Minibinder variants against a Legionella NifU N-terminal domain protein

The binder covered a patch of helix, loop and strand where aromatic rings and prolines lay beside polar side chains and a lysine. This surface belongs to the target, the NIF system FeS cluster assembly NifU N-terminal domain-containing protein from Legionella.

Target sequence: MMYNKIVQDCFFQPRHIGILDLSEPLVSYCRIEQHKPRIIIDLYIQCSRTGLISTVCFKTNGNPFVIAGMEWLCRNLEGTDLMKSETINYQMLINTLEIPVSQYPVALLINDVYQESLILMKKKLERYES

Starting minibinder, 84 residues: NEELEKLFGEENTEEYMKENPEDAERGKRTAQILAELIDTEEALTQMVVELIKFTPEIAAIVAYYLKKMGKVDPKFVIELYDQQ

In silico complex, binder last:
């Protein structure tokens, strides 16, 4: 299986592995699991009152595509507007990381945790402003 | 597999690390990260197998440090790789 330079850089030099303190304001947490094989992805997002994504962290026990994909995702989310972050999608993930067809289920898990975390973060921001 | 047994040999890996300090640091850091992310020997072993496919020298360094942590046995890595 061949890993392109983006996957290698994200896998060997990750900058977004970690967790966030859920007691802090405007922090969301989302977990997605696959049972066979067992894959767990945790994603934390913190944003400002204006919706600027300030901090993003993840943990996962997935394979190199999961680790690299989550790191790539976090790199692209950090510093962006929460309301405009929907420009990242499944096709972009697959094309940029050159994910092989056999790994498409892994790419779907990454997309799912991303989409769910955006929904949760948007709801949390709405409540905070209320 | 004689090439993998040589690659994962403790003396060979230590010599490579002395000659390649940047790779040694990358491998050490990667082993520490993987040990935090992955909690079973089976899953760590499979990860090292995946690393062989694109950076065999770094995979050997990662296995070296994971063995020191008591988390991986390089012989099992080689056996699993040969089954695939």
């Amino acid at each position: 299986m061949m890993y392109n330079k983006i996957v290698q850089d994200c896998f060997f030099q990750p900058r977004h592995i970690g967790i966030l303190d859920l007691s802090e304001p405007l922090v969301s947490y989302c977990r997605i699991e696959q049972h066979k094989p067992r894959i767990i992805i945790d994603l934390y997002i913190q944003c400002s009152r204006t919706g600027l994504i300030s901090t993003v962290c993840f943990k996962t026990n997935g394979n190199p595509f999961v680790i690299a994909g989550m790191e790539w995702l976090c790199r692209n989310l950090e510093g962006t507007d929460l309301m405009k972050s929907e420009t990242i999608n499944y096709q972009m993930l697959i094309n940029t990381l050159e994910i092989p067809v056999s790994q498409y289920p892994v790419a779907l898990l990454i997309n799912d945790v991303y989409q769910e975390s955006l929904i949760l973060m948007k709801k949390k921001l709405e409540r905070y402003e209320s | 597999n004689e090439e993998l047994e040589k690659l994962f040999g403790e003396e060979n890996t230590e010599e490579y690390m002395k000659e390649n300090p940047e790779d040694a640091e990358r491998g050490k850091r990667t082993a520490q990260i993987l040990a935090e992310l992955i909690d079973t020997e089976e899953a760590l072993t499979q990860m090292v197998v995946e690393l062989i496919k694109f950076t065999p020298e770094i995979a050997a360094i990662v296995a070296y440090y994971l063995k020191k942590m008591g988390k991986v046995d390089p012989k099992f890595v080689i056996e699993l790789y040969d089954q695939q």

All structures and effects on binding were computed, and none was tested by experiment. Substitutions always refer to the binder. Each variant was made from and compared with the current lead, initially the starting design.

Variant 1. Met47Arg replaced a helix 4 methionine that lay against target Phe11, Asn63 and Pro64. Predicted binding was reduced. The variant could not be placed reliably on the target, possibly because a charged group was a poor match for the nonpolar phenylalanine and proline rings.

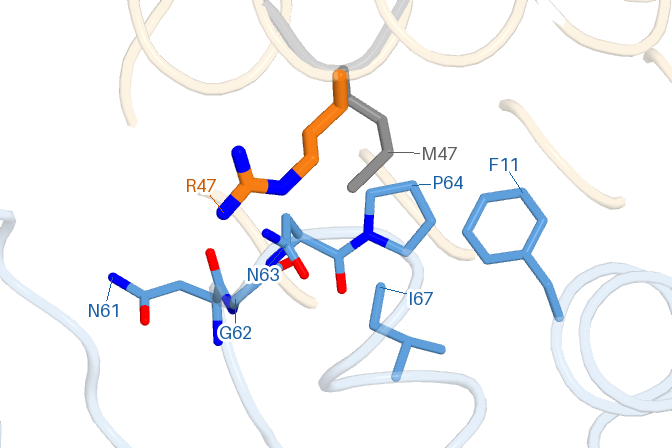
Met47Arg overlaid on the earlier pose, with the old side chain gray, the new one orange, and target Phe11, Asn63, Pro64 and their neighbors blue. Only one of the repeated predictions is pictured each time, with dashes for its possible hydrogen bonds; the text goes by what most predictions agree on, which may be fewer bonds.

Variant 2. Ile38Val shortened a loop residue that touched target Asn61. The calculation disfavored the change. No dependable binding arrangement emerged; valine may have lacked the necessary reach, although so limited a contact offered little explanation.

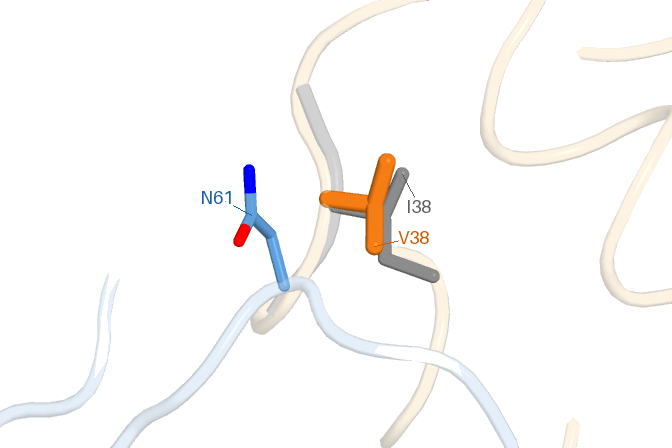
Ile38Val superimposed on the earlier pose beside target Asn61.

Variant 3. Leu51Val altered a helix 4 residue resting on target Phe11. Predicted binding improved greatly, and this variant became the current lead. Valine touched both Phe11 and Phe12 of the target, while binder Phe54 gained contact with target Pro64 and binder Thr55 lost its contact with Phe12. The smaller side chain probably let the helix settle more closely against the aromatic pair.

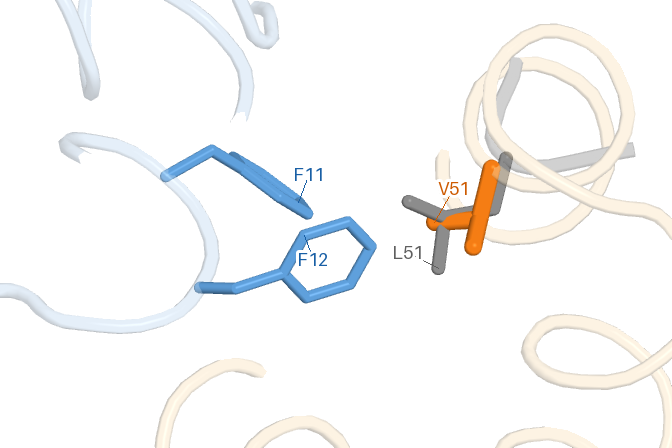
Leu51Val with target Phe11 and Phe12.

Variant 4. Arg29Gln/Lys53Val changed a helix 3 arginine, hydrogen-bonded to the backbone of target Pro14, and a helix 4 lysine that grazed target Met1 and Tyr3. The result was a poorer predicted binder. Gln29 made no persistent target contact, while Val53 lay against Tyr3. Losing the hydrogen bond may have mattered, but the two effects could not be separated.

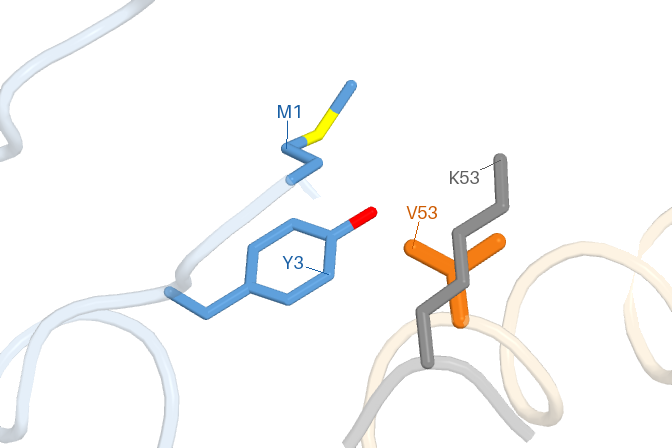
Lys53Val with target Met1 and Tyr3.

Variant 5. Phe54Ser exchanged a helix 4 ring that contacted target Tyr3, Val7, Gln8, Phe11, Phe12 and Pro64 for a small polar side chain. The modelled interface deteriorated sharply. The binder's placement became uncertain, probably because serine could not fill this largely hydrophobic pocket.

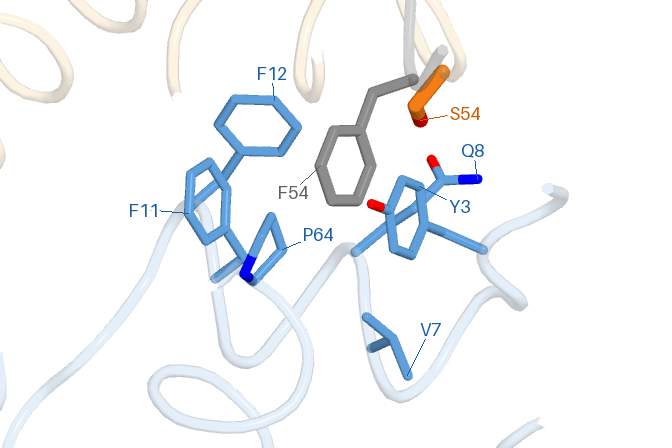
Phe54Ser overlaid on the earlier pose among target Tyr3, Val7, Gln8, Phe11, Phe12 and Pro64.

Variant 6. Glu36Asp/Lys53Tyr replaced a helix 3 glutamate that leaned on target Lys59 and formed a salt bridge with it, along with the lysine skimming target Met1 and Tyr3. Predicted binding was essentially unchanged, and neither substitution was kept. Asp36 retained the salt bridge without the packing, and Tyr53 made only glancing contact, suggesting that little of importance had changed.

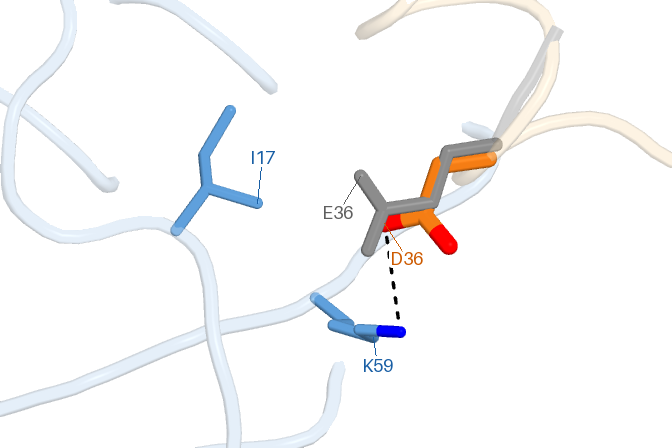
Glu36Asp with target Ile17 and Lys59.

Variant 7. Ile38Gln changed the loop residue that, in the current lead, only brushed target Asn61. The calculation showed no clear preference, so isoleucine stayed. Glutamine lay against Asn61 and hydrogen-bonded to the target backbone at Asn61 and Gly62. These bonds may only have repaid the cost of displacing water from the polar groups.

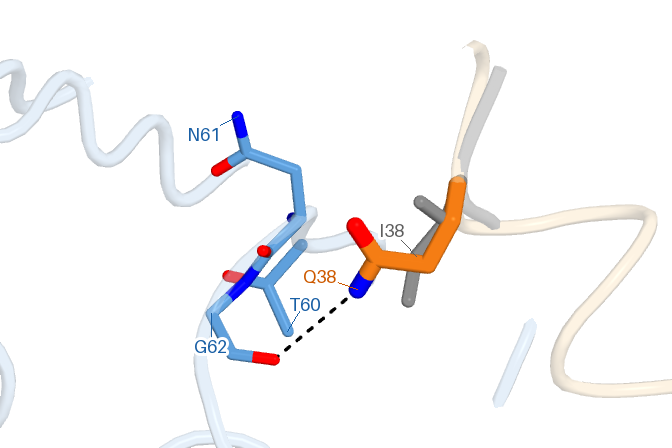
Ile38Gln with target Thr60, Asn61 and Gly62.

Variant 8. Lys53Ile replaced the lysine in light contact with target Met1 and Tyr3. Predicted binding was greatly reduced. Isoleucine packed against Tyr3, a contact that did not explain the loss. Removing the charge or placing a beta-branched residue at this point in the helix may have been costly.

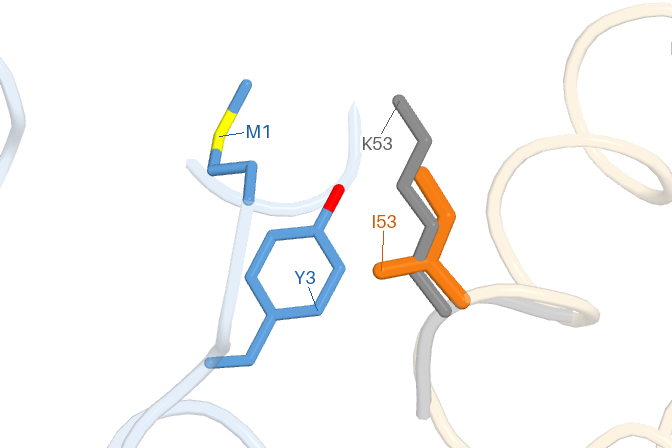
Lys53Ile with target Met1 and Tyr3.

Variant 9. Phe54Asn put an amide in place of the ring seated among target Tyr3, Phe11, Phe12 and their neighbors. This was a much poorer predicted binder. It had no well-defined position on the target, consistent with a short polar group being unable to replace broad nonpolar packing.

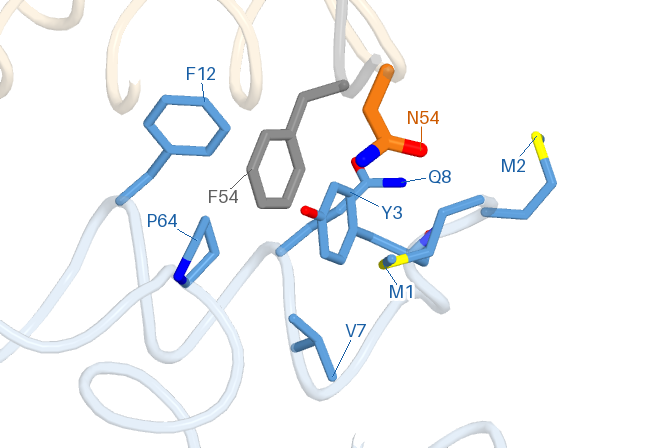
Phe54Asn superimposed on the earlier pose near target Tyr3, Val7, Gln8, Phe12 and Pro64.

Variant 10. Leu34Tyr/Phe54Lys changed a helix 3 leucine touching target Phe11 together with the phenylalanine in the adjoining pocket. The pair was strongly disfavored by the calculation, and no reliable complex was obtained. Burying a lysine charge was a plausible cause, though the bulkier Tyr34 could also have contributed.

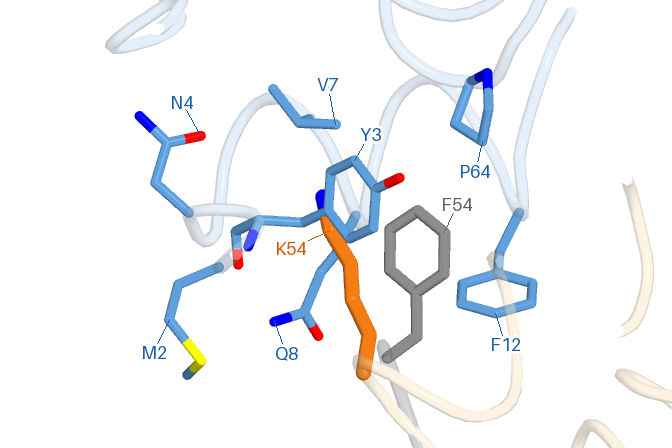
Phe54Lys overlaid on the earlier pose near target Tyr3, Val7, Gln8, Phe12 and Pro64.

Variant 11. Met47Gln substituted a side chain of similar length for the methionine on target Phe11, Asn63 and Pro64. The modelled interface deteriorated severely, leaving the binding geometry unresolved. Taken with the arginine variant, this suggested that the site needed methionine's nonpolar character and that length alone was insufficient.

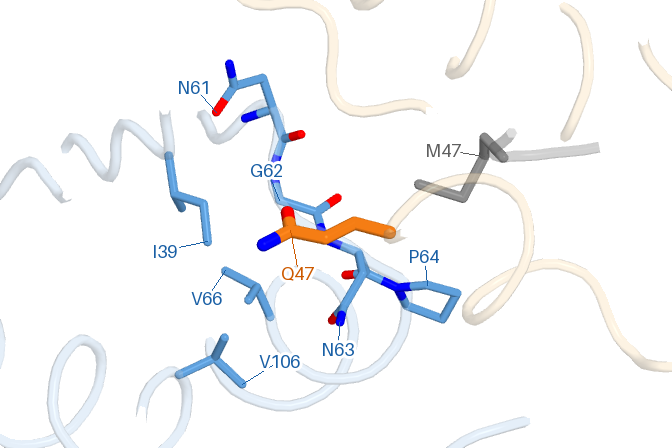
Met47Gln laid onto the earlier pose near target Asn61, Gly62, Asn63 and Pro64.

Variant 12. Glu36Lys reversed the charge of the residue paired with target Lys59. Predicted binding stayed about the same, and glutamate was retained. The salt bridge disappeared, and Lys36 scarcely reached Lys59. The ion pair therefore seemed to contribute little, as is common where water can screen charges and flexible side chains can move apart.

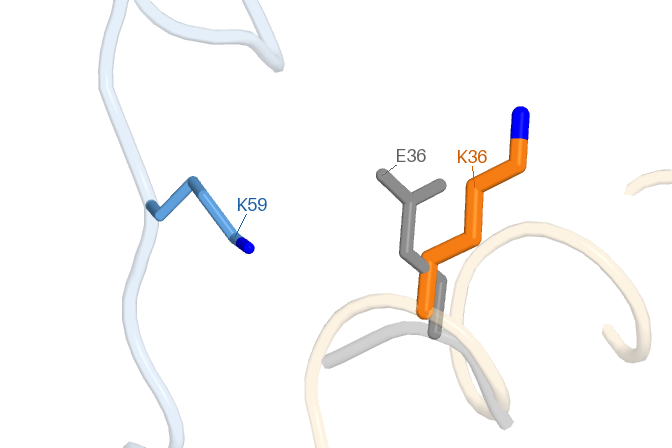
Glu36Lys with target Lys59.

Variant 13. Arg26Phe/Arg29Gln replaced two helix 3 arginines, the first lying on target Phe12 and the second hydrogen-bonded to the backbone of target Pro14. A large reduction in predicted binding followed. The model was too uncertain to assign new contacts. A rigid ring at position 26, the loss of the arginine at 29, or both could have been responsible.

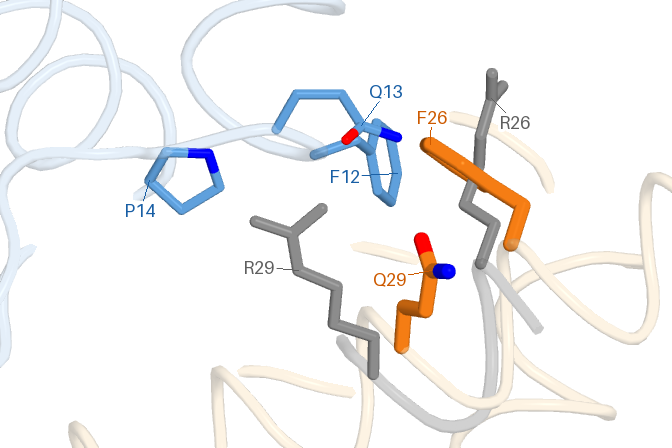
Arg26Phe/Arg29Gln with target Phe12, Gln13 and Pro14.

Variant 14. Arg26Ile/Glu50Asp changed the arginine on target Phe12 and a helix 4 glutamate that hydrogen-bonded to target Tyr3 and touched target Pro64. The modelled interface improved, and both substitutions entered the current lead. Ile26 kept the Phe12 contact, while Asp50 stayed against Pro64 without the hydrogen bond. Isoleucine may have offered the ring a better nonpolar partner, but neither substitution was examined alone.

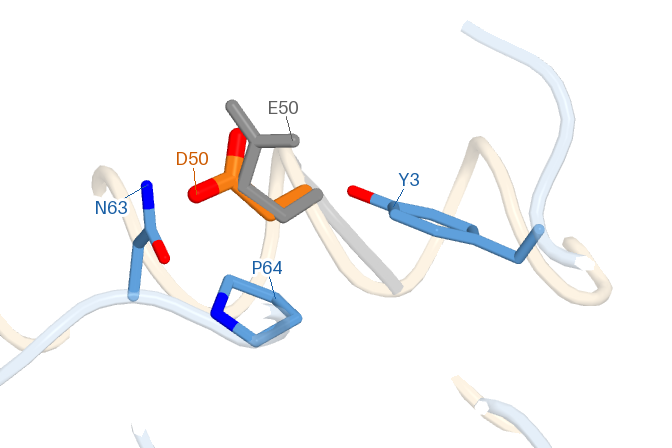
Glu50Asp with target Tyr3, Asn63 and Pro64.

Variant 15. Leu37Tyr/Lys53Tyr replaced a helix 3 leucine nestled against target Ile17, Lys59 and Ile67, and the lysine grazing target Tyr3. The calculation heavily disfavored this variant. Tyr37 touched Ile17 and Lys59 but not Ile67, Tyr53 rested on Tyr3, and binder Phe54 lost contact with target Gln8. Because Tyr53 had been tolerated in variant 6, an oversized ring at 37 was the likelier cause, although the backgrounds differed.

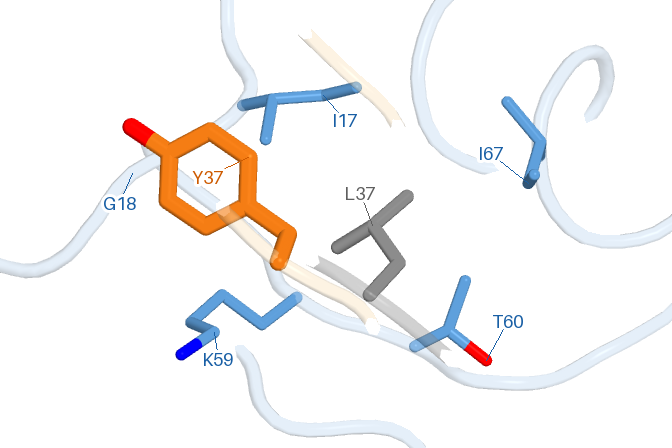
Leu37Tyr with target Ile17, Gly18, Lys59, Thr60 and Ile67.

Variant 16. Leu37Glu introduced an acid where leucine met target Ile17, Lys59 and Ile67. Predicted binding fell steeply, and no convincing bound arrangement remained. Any attraction to Lys59 was probably outweighed by the cost of holding a carboxylate against the two isoleucines.

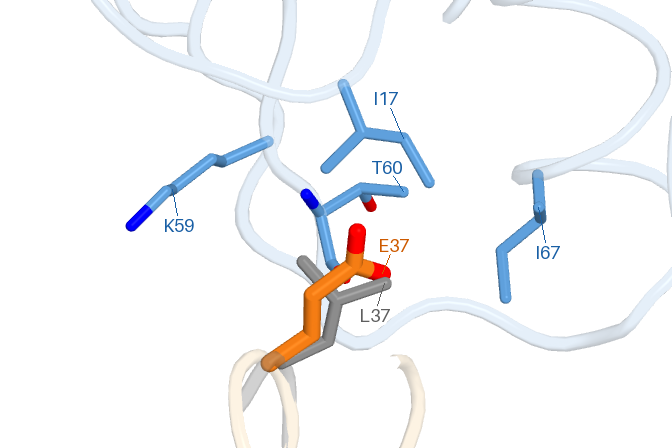
Leu37Glu overlaid on the earlier pose beside target Ile17, Lys59, Thr60 and Ile67.

Variant 17. Phe54Met replaced the ring contacting target Tyr3, Val7, Gln8, Phe11, Phe12 and Pro64. The variant was a better predicted binder and became the current lead. Methionine kept all those partners except Val7, while binder Leu34 and Thr55 regained contact with target Phe11 and Phe12, respectively. A flexible hydrophobic chain may have filled the pocket while allowing its neighbors to approach more closely.

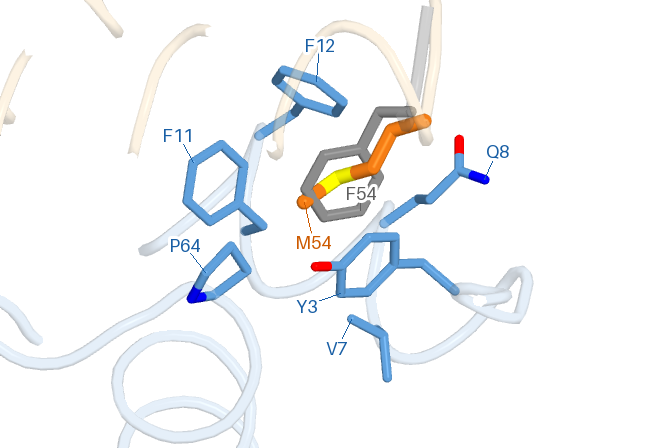
Phe54Met with target Tyr3, Val7, Gln8, Phe11, Phe12 and Pro64.

Variant 18. Leu37Pro changed the leucine that now lay against target Ile17 and Lys59. The modelled interface deteriorated greatly, and the binder could not be positioned with any certainty. Proline has a shorter reach and lacks the backbone amide hydrogen used in helical bonding, so it probably disturbed both the packing and helix 3.

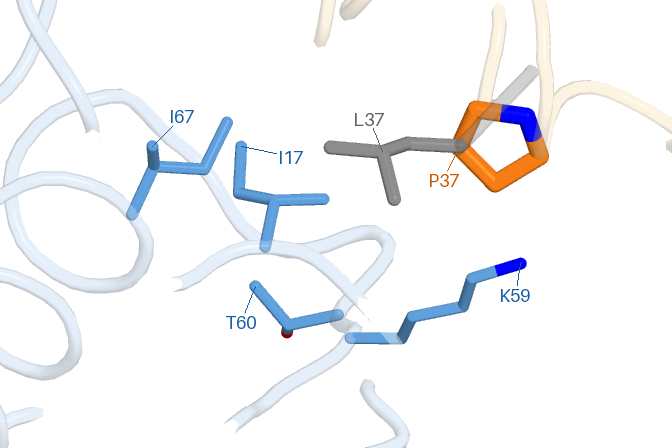
Leu37Pro superimposed on the earlier pose beside target Ile17, Lys59, Thr60 and Ile67.

Variant 19. Met54Ile exchanged the methionine touching target Tyr3, Gln8, Phe11, Phe12 and Pro64 for a branched side chain. Predicted binding was effectively unchanged, and methionine stayed. Isoleucine reached the same residues, although binder Lys53 lost contact with Tyr3. Nonpolar character and suitable volume thus seemed more important here than flexibility or sulfur.

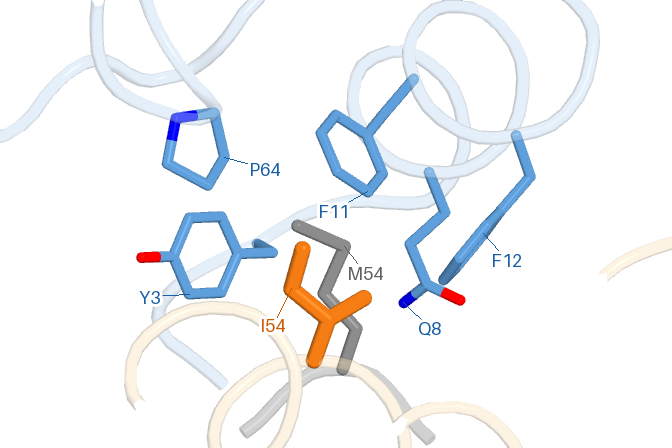
Met54Ile with target Tyr3, Gln8, Phe11, Phe12 and Pro64.

The best design overall was variant 17, which carried Arg26Ile/Glu50Asp/Leu51Val/Phe54Met. It was a far better predicted binder than the starting design, and its interface was modelled with confidence.

Final sequence: NEELEKLFGEENTEEYMKENPEDAEIGKRTAQILAELIDTEEALTQMVVDVIKMTPEIAAIVAYYLKKMGKVDPKFVIELYDQQ

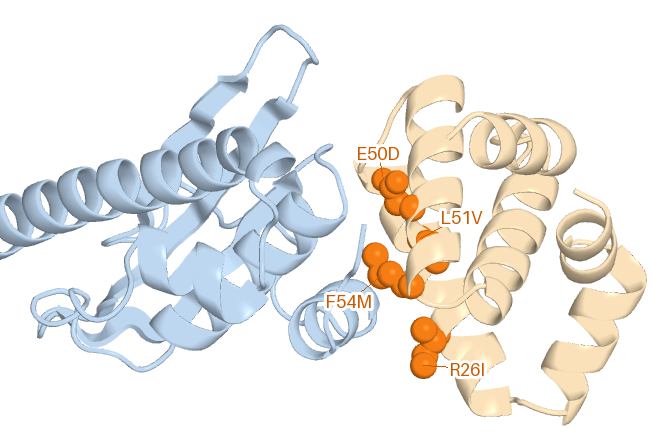
The final complex, with the target pale blue, the binder pale orange and the side chains that differ from the start as orange spheres.

Overall, the predictions favored a close-fitting hydrophobic face over target Phe11, Phe12 and Pro64. At binder position 54 they preferred methionine, with isoleucine about equal, to phenylalanine, and strongly disfavored small polar residues. Valine was much preferred to leucine at 51, and methionine to glutamine or arginine at 47. Beside target Ile17 and Lys59, they favored keeping leucine at binder position 37. Binder Ile26 and Asp50 were favored as a pair. Binder Thr30, Ile33, Leu34, Thr55 and Ile58 completed the modelled packing, but their individual contributions were not isolated.

At the edges, additional contacts did not reliably improve predicted binding: new hydrogen bonds from binder position 38 made little difference, as did losing the salt bridge from 36. The predictions supported retaining binder Arg29, which finally hydrogen-bonded to target Gln13 and the Phe12 backbone, although it was only ever replaced alongside another residue. They argued against valine at 38, isoleucine at 53, glutamate, proline and probably tyrosine at 37, and polar or charged side chains at 47 and 54.